A binding site that mixes nonpolar side chains with charged ones poses a chemical problem: a partner must cover the greasy surface, yet any polar group it buries along the way loses its water and needs something in return. The site considered here lies on PurS, a subunit of phosphoribosylformylglycinamidine synthase from Desulfurellales, and the binder is a helical miniprotein of 89 residues. All structures and binding outcomes described here are predicted by computer, not measured.

Target sequence: MKYIVIVKPKKAILDPQGKAIKKVAENYLQSEIKDIRVGKYFEIEIEKEDDGLINKLAKNILSNDVIEDYEVRKA

Starting binder sequence: SKLKEFESEEDYAIAIIAAFSEASDKFRLALKRIRDKEKQREIYEELNRVVDDADDSIEEQIEAMLEVFKKYGMEEVVEAYESLIEIVR

The two are predicted to dock like this:
Amino acid sequence: MKYIVIVKPKKAILDPQGKAIKKVAENYLQSEIKDIRVGKYFEIEIEKEDDGLINKLAKNILSNDVIEDYEVRKA
Amino acid sequence: SKLKEFESEEDYAIAIIAAFSEASDKFRLALKRIRDKEKQREIYEELNRVVDDADDSIEEQIEAMLEVFKKYGMEEVVEAYESLIEIVR
């Protein structure tokens, strides 16, 4: 069973990585960019379907739920 | 400036992205080590405020963040973000 976990920063103004990339991209392109946000993408394969296992992994290890949101999808 | 040390603006952009990715990971790890989620939220909200109040330059924003990291004893994060200042100058 294959799962996809996507982790994104919450919509607070603080996203140091995204802010840095935005500034660099604007300078390179000589154009304003509305927003850049950086996330993580995980592909996870386990022998048997177990949504609870994947959600526990996503919440507690793959993300920090104070500053990030995560989404779990079945592939 | 550090830009002159790179073969192209593209190489400089790649280096910046890589360095910020590494610093971001150190911050996420350091914050995760703080078990008190209310303390984590306090740090995160203070970072939001100081960055919002800083000048709209990445160097000034990093310097504002560094003061917060130092206040909360996040030494590895301080070192990583200080290295970012050297690259963005």

The site centers on a target helix bearing Pro16, Gln17, Ala20, Ile21 and Val24. One nearby target loop presents Ile13, Leu14 and Asp15, and another runs from Ser63 to Ile67, with an acidic Asp65 among its residues. Each variant carries edits to the binder and is compared with the running best, which at first is the starting design.

The first variant changes lysine 37 to aspartate and arginine 41 to aspartate, and the predicted verdict is destabilizing for binding. In the binder's second helix, Lys37 forms a salt bridge with target Asp65 and rests against Val66, which Arg41 only grazes. The variant yields no reliable binding arrangement. Two new negative charges near an acidic residue plausibly repel it.

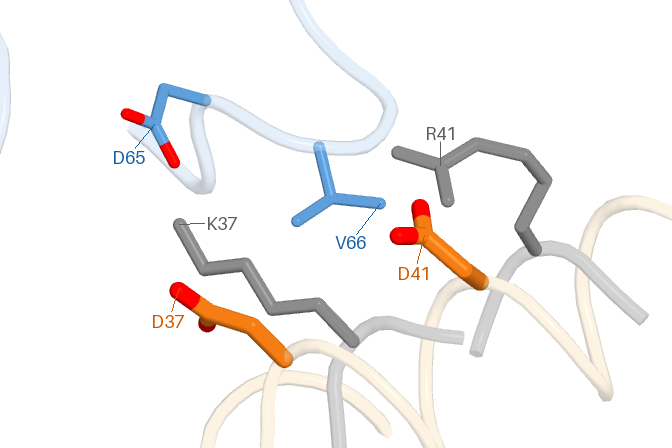
Binder lysine 37 and arginine 41 each changed to aspartate beside target Asp65 and Val66, with old side chains gray, new ones orange and target residues blue. The close-ups each come from a single predicted structure, whose polar contacts are dashed; only those that persist from model to model count as bonds in the text.

If serine 24 goes to proline and asparagine 48 to serine, the running best is predicted to remain the better binder. Binder Ser24 lightly brushes target Gln17, while Asn48 lies against target Leu14 and hydrogen bonds to its backbone. No dependable complex emerges after the edits. Proline lacks the amide hydrogen that a helix needs and may distort the first helix, though this pair cannot separate the two effects.

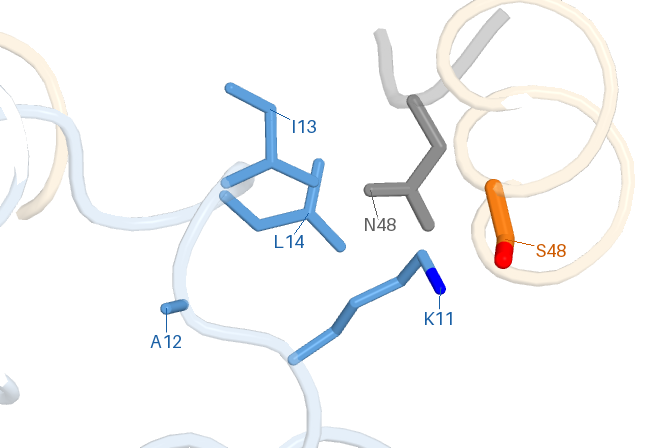
Binder asparagine 48 to serine, near target Ile13 and Leu14.

When leucine 31 to valine and lysine 32 to tyrosine are applied, contact with the target is expected to weaken. Binder Leu31 covers target Ile67, and Lys32 donates hydrogen bonds to the backbone of target Asn60 and Ser63. The variant's placement is too uncertain to read. Valine has less reach than leucine, and tyrosine cannot mimic a flexible ammonium group among backbone carbonyls, so either could be at fault.

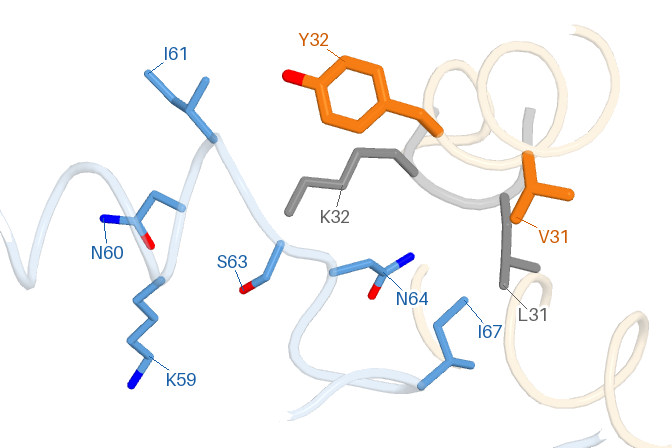
Binder leucine 31 to valine and lysine 32 to tyrosine, near target Asn60, Ser63 and Ile67.

The next variant changes phenylalanine 20 to tyrosine and isoleucine 58 to leucine, which is predicted to stabilize binding. Binder Tyr20 keeps the old ring's contacts with target Pro16, Gln17 and Ala20, and Leu58 still meets Ala20. Elsewhere, binder Ile17 reaches target Val24, Val51 reaches Pro16 and Ser24 hydrogen bonds to Gln17, although Leu47 leaves Leu14. These conservative edits may seat the binder more snugly on the target helix. Both enter the running best.

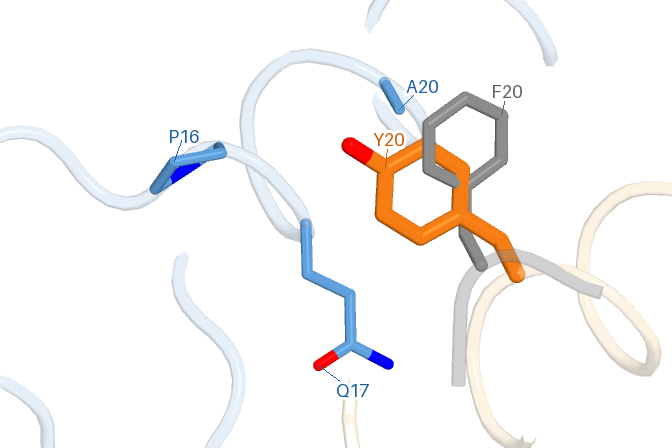
Binder phenylalanine 20 to tyrosine, beside target Pro16, Gln17 and Ala20.

If aspartate 25 goes to asparagine and lysine 37 to glutamate, the running best should still be the better binder in the model. Binder position 25 loses its salt bridge with target Lys40. Glu37 still touches target Val66, but now sets a negative charge beside Asp65. Both edits remove an attraction, and the second adds a likely repulsion.

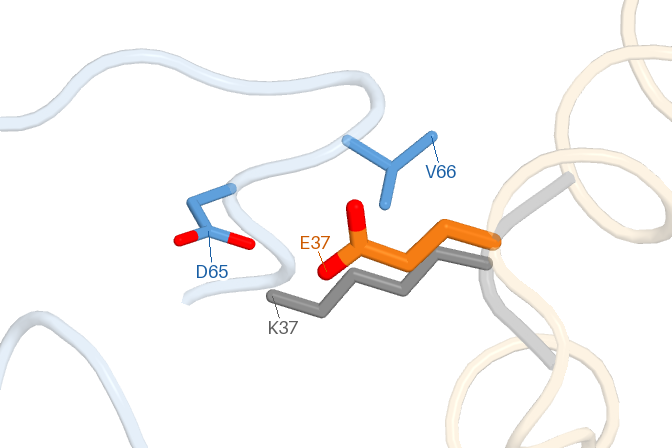
Binder lysine 37 to glutamate, beside target Asp65 and Val66.

When leucine 31 to asparagine and arginine 41 to glutamine are applied, predicted binding weakens greatly. Binder Gln41 lies against target Val66, as the arginine now does in the running best. Asn31, however, trades nonpolar contact with target Ile67 for a hydrogen bond to Asn64, and binder Gln61 loses its bond to the target Pro16 backbone. A small amide is probably a poor substitute for leucine beside this greasy side chain.

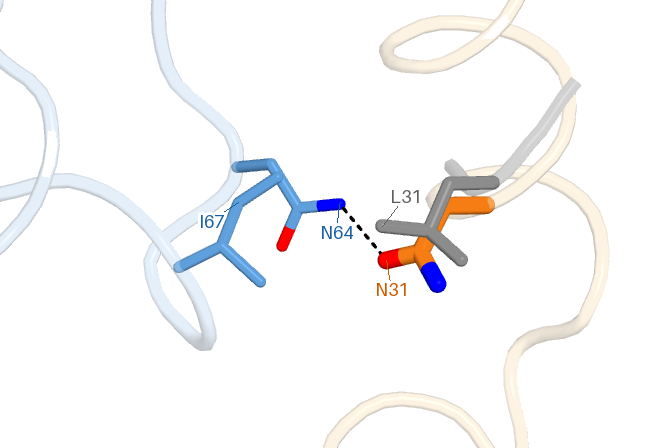
Binder leucine 31 to asparagine, near target Asn64 and Ile67.

A variant changing arginine 41 to leucine and aspartate 52 to glutamate is computed to be about neutral for binding. Binder Leu41 preserves the contact with target Val66, and either acid at position 52 only skims target Leu14 and Lys19. The positive charge at position 41 therefore seems dispensable. The running best stays as it is.

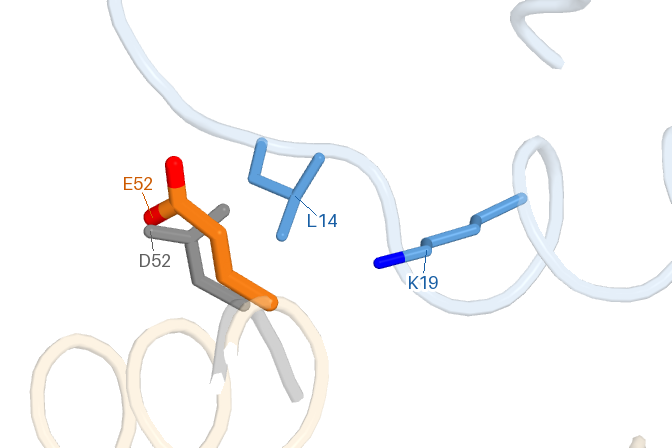
Binder aspartate 52 to glutamate, near target Leu14 and Lys19.

If isoleucine 17 goes to glutamate and lysine 37 to alanine, the running best is predicted to be the better binder by a wide margin. Binder Ile17 sits against target Ile21 and Val24, and Lys37 pairs with target Asp65. The variant finds no convincing fit. It both puts a charge on a nonpolar patch and removes a salt bridge, and either could be costly.

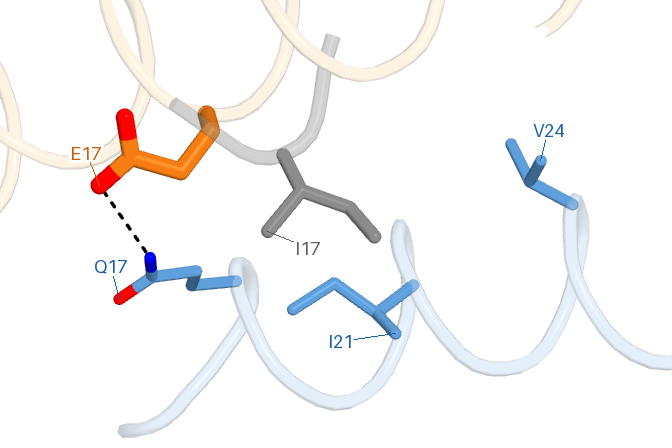
Binder isoleucine 17 to glutamate, near target Gln17, Ile21 and Val24.

When glutamate 10 to valine and aspartate 55 to glutamine are applied, the modelled interaction weakens. Binder Val10 still meets target Tyr28. In a binder loop, Gln55 keeps the backbone hydrogen bond to target Lys23 but, being uncharged, loses the salt bridge with Lys19. Binder Ile17 also slips off target Val24. The lost charge pair may account for part of the decline.

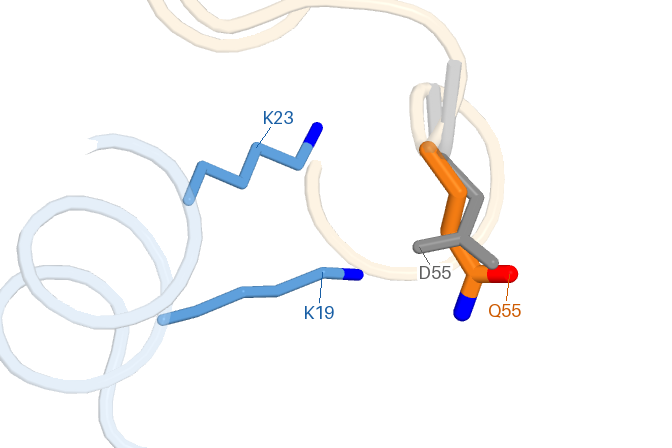
Binder aspartate 55 to glutamine, near target Lys19 and Lys23.

Another variant changes glutamate 9 to valine and glutamine 40 to methionine, with a strongly destabilizing predicted effect on binding. Binder Glu9 hardly reaches target Tyr28, whereas Gln40 hydrogen bonds to target Asn64 and leans on Val66. The variant cannot be placed with confidence. Methionine is similar in size to glutamine but lacks its amide, which makes position 40 the likelier cause.

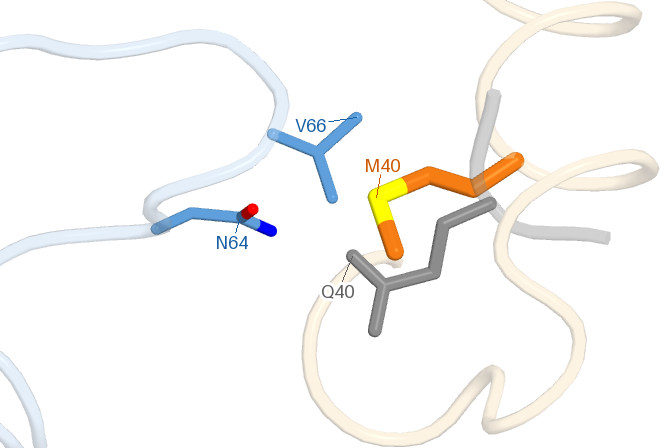
Binder glutamine 40 to methionine, beside target Asn64 and Val66.

If aspartate 55 goes to glutamate and leucine 58 to alanine, the running best is expected to bind far better than the variant. Binder position 55 loses its hold on target Lys19 and Lys23 despite keeping its charge, and Ala58 no longer reaches target Ala20. The binder shifts, with its Ala13 replacing Ile16 and Ile17 against target Val24. Because the target's alanine is so small, the binder probably has to supply the bulk here.

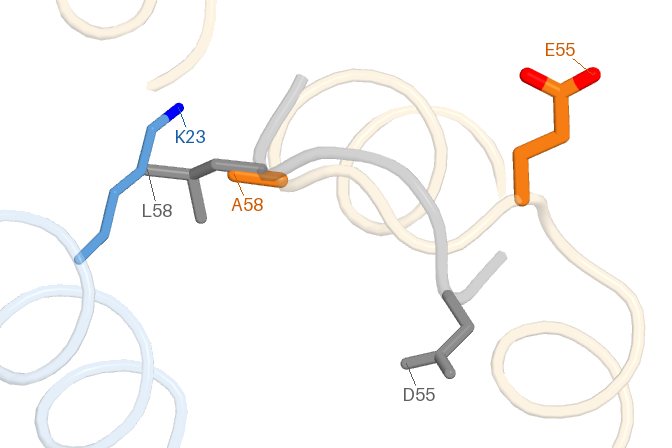
Binder leucine 58 to alanine and aspartate 55 to glutamate near target Lys23, with the old binder superimposed on the new pose.

When serine 24 to aspartate and asparagine 48 to serine are applied, predicted binding strengthens. Binder Asp24 stays against target Gln17 without the serine's hydrogen bond, and Ser48 draws back from target Leu14. Binder Leu47 gains contact with target Pro16, while Asp25 loses its bridge to target Lys40 and Arg28 is relieved of that lysine's like charge. These contacts do not clearly explain the gain. Both edits are carried forward, and the tolerance of Ser48 points to proline as the earlier difficulty.

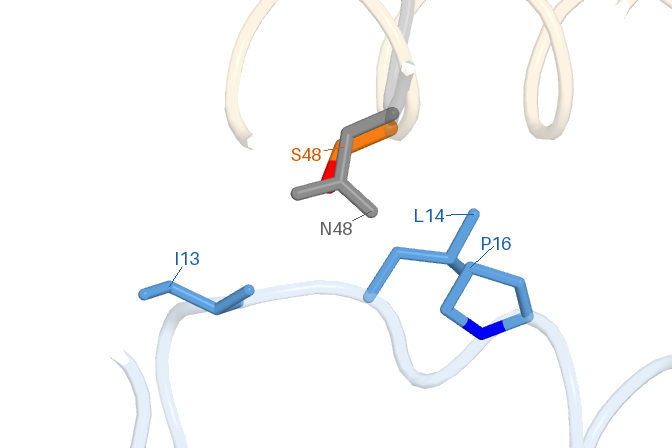
Binder asparagine 48 to serine, near target Ile13, Leu14 and Pro16.

The following variant changes aspartate 36 to serine and methionine 65 to glutamate, and the computed verdict is stabilizing for binding. Binder position 36 has no lasting target contact in either form, and Glu65 largely gives up the methionine's contact with target Pro16. Any benefit seems indirect: binder Arg28 gains a salt bridge with target Asp15, Ser21 bonds to Gln17 and Asp52 meets Leu14. Other contacts lapse, including binder Leu31 with target Ile67. Both edits join the running best.

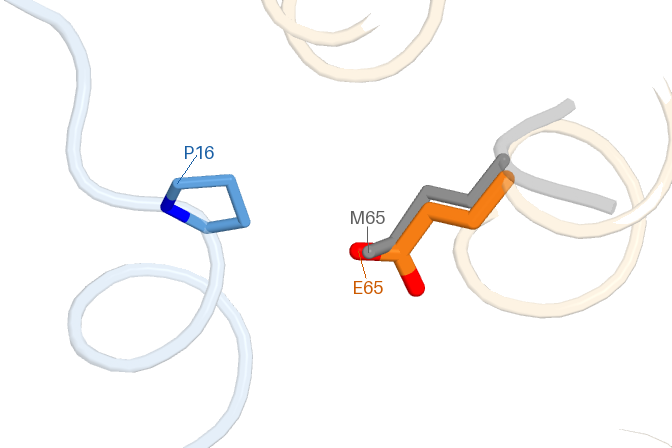
Binder methionine 65 to glutamate, near target Pro16.

If glutamate 10 goes to aspartate and arginine 28 to threonine, the running best is predicted to keep its lead. Binder Asp10 retains both packing and a hydrogen bond with target Tyr28. Thr28, short and uncharged, abandons the arginine's salt bridges with target Asp15 and Glu68. That loss probably outweighs the return of binder Leu31 to target Ile67.

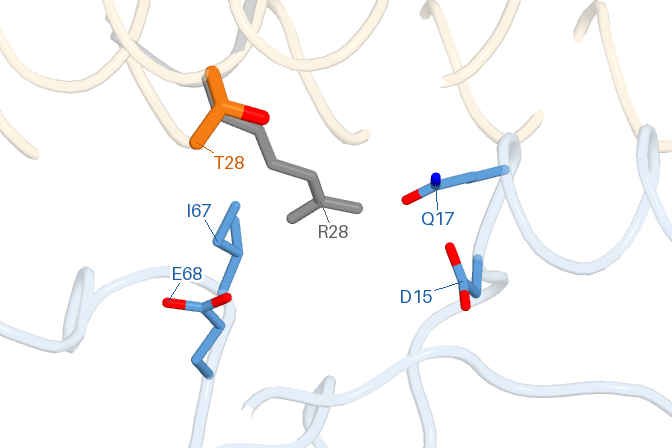
Binder arginine 28 to threonine, near target Asp15 and Glu68.

When glutamate 9 to tyrosine and isoleucine 16 to proline are applied, binding is expected to weaken. Binder Tyr9 keeps the contact with target Tyr28 and adds a hydrogen bond to the backbone of Asn27. The new proline, however, scarcely touches target Val24, which the isoleucine covers. Lost packing and a strained first helix may cost more than the new bond repays.

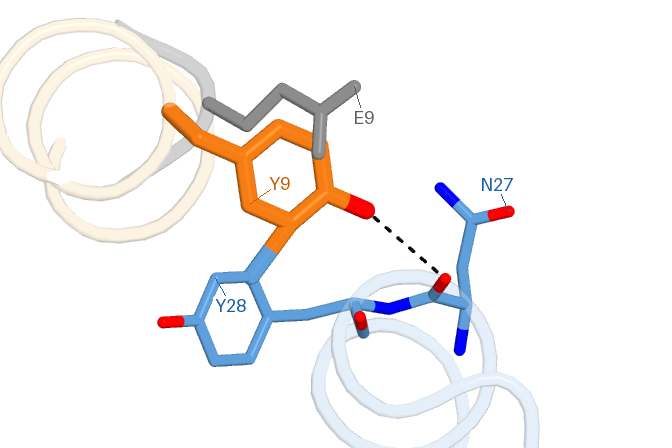
Binder glutamate 9 to tyrosine, beside target Asn27 and Tyr28.

A variant changing glutamate 10 to proline and glutamine 40 to leucine is predicted to destabilize binding. Binder Pro10 still touches target Tyr28, and Leu40 still touches target Val66, but the hydrogen bonds to Tyr28 and Asn64 disappear. As with methionine at position 40, nonpolar contact alone seems not to replace a well-placed polar group.

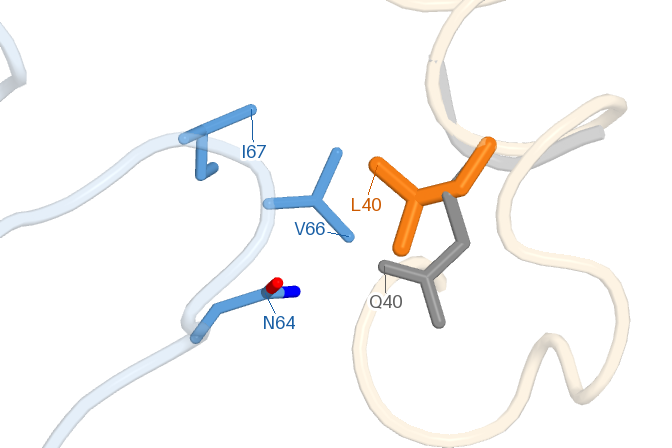
Binder glutamine 40 to leucine, near target Asn64, Val66 and Ile67.

If tyrosine 20 goes to phenylalanine and aspartate 24 to proline, the running best remains much the better binder in the prediction. Binder Phe20 meets target Gln17 and Ala20 but leaves Pro16, while Pro24 stays against Gln17. Binder Ser21 loses its bond to target Gln17, and Arg28 loses Asp15 and approaches target Lys40. Since phenylalanine does reach Pro16 in the starting design, helix distortion by proline is the stronger suspect.

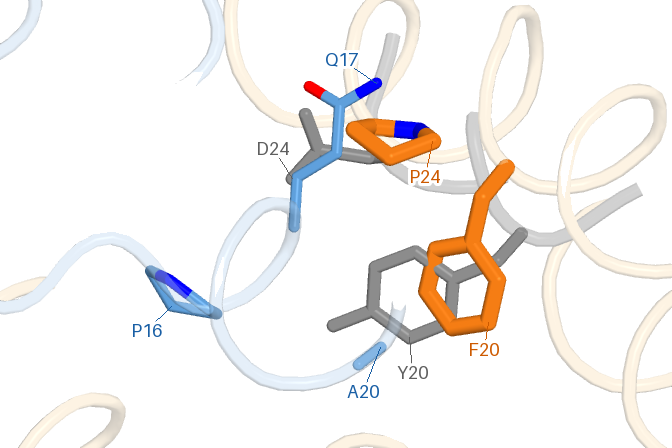
Binder tyrosine 20 to phenylalanine and aspartate 24 to proline, beside target Pro16, Gln17 and Ala20.

When glutamate 9 to asparagine and leucine 58 to glutamate are applied, modelled binding weakens sharply. Binder Asn9 leaves target Tyr28, and Glu58 exchanges packing on target Ala20 for a salt bridge with Lys23. The whole binder moves, its Ile17 losing target Ile21 and its Tyr20 losing Gln17. As with alanine at position 58, removing the nonpolar bulk appears to unseat the interface, and the new charge pair does not rescue it.

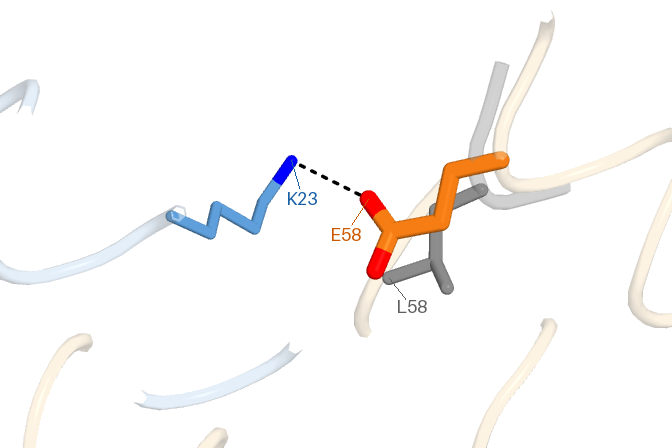
Binder leucine 58 to glutamate near target Lys23, with the old binder superimposed on the new pose.

A further variant changes isoleucine 17 to valine and glutamine 61 to methionine, and is predicted to be roughly neutral for binding. Binder Val17 still covers target Ile21 and Val24. Met61 gives up hydrogen bonds to the target Pro16 backbone and Lys23, but lies along Pro16, Lys19, Ala20 and Lys23. Broader packing may offset the lost polar bonds. Neither edit is kept.

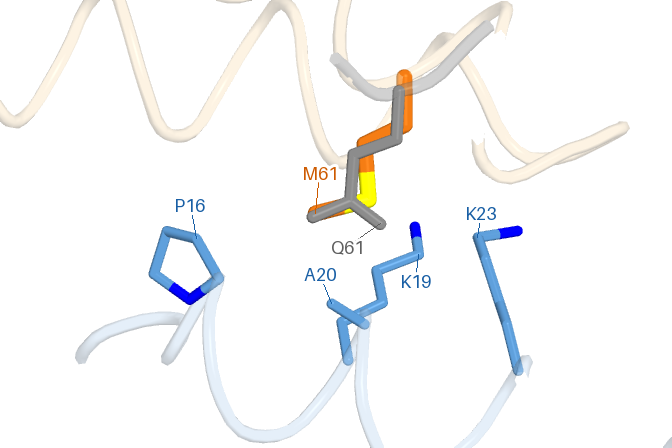
Binder glutamine 61 to methionine, beside target Pro16, Lys19, Ala20 and Lys23.

The best design overall carries phenylalanine 20 to tyrosine, serine 24 to aspartate, aspartate 36 to serine, asparagine 48 to serine, isoleucine 58 to leucine and methionine 65 to glutamate. It is predicted to bind far better than the starting design, with a confidently modelled interface.

Final binder sequence: SKLKEFESEEDYAIAIIAAYSEADDKFRLALKRIRSKEKQREIYEELSRVVDDADDSLEEQIEAELEVFKKYGMEEVVEAYESLIEIVR

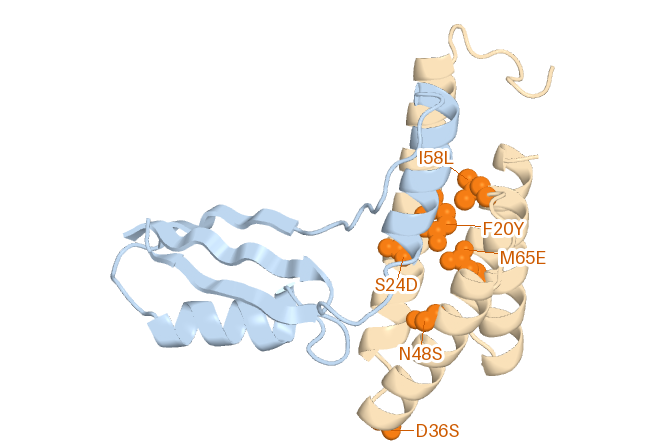
The whole final complex, with the target pale blue, the binder pale orange and side chains that differ from the start shown as orange spheres.

Because the edits come in pairs, the preference at any one position is an inference. Against the target helix, the predictions favor a nonpolar center: an aromatic ring at binder position 20 over target Pro16, Gln17 and Ala20, a leucine-sized side chain at 58 against Ala20, and branched aliphatic residues at 16 and 17 against Val24 and Ile21. Binder Tyr44, Leu47 and Val51 extend this cover over target Ile13, Leu14 and Pro16, and leucine is preferred at 31, near Ile67.

Around that center, the predictions favor matched polar groups. Binder Arg28 pairs with target Asp15 and Glu68, Lys37 with Asp65, Lys32 with the backbone of Asn60 and Ser63, Gln40 with Asn64, and Glu10 with Tyr28. Aspartate is also preferred at binder position 55, near the target's lysines, while positions 41, 52 and 61 allow some freedom. They disfavor proline in the first helix, acids facing target Asp65, a charge at binder position 17, a small or charged residue at 58, and nonpolar replacements for the amide at 40.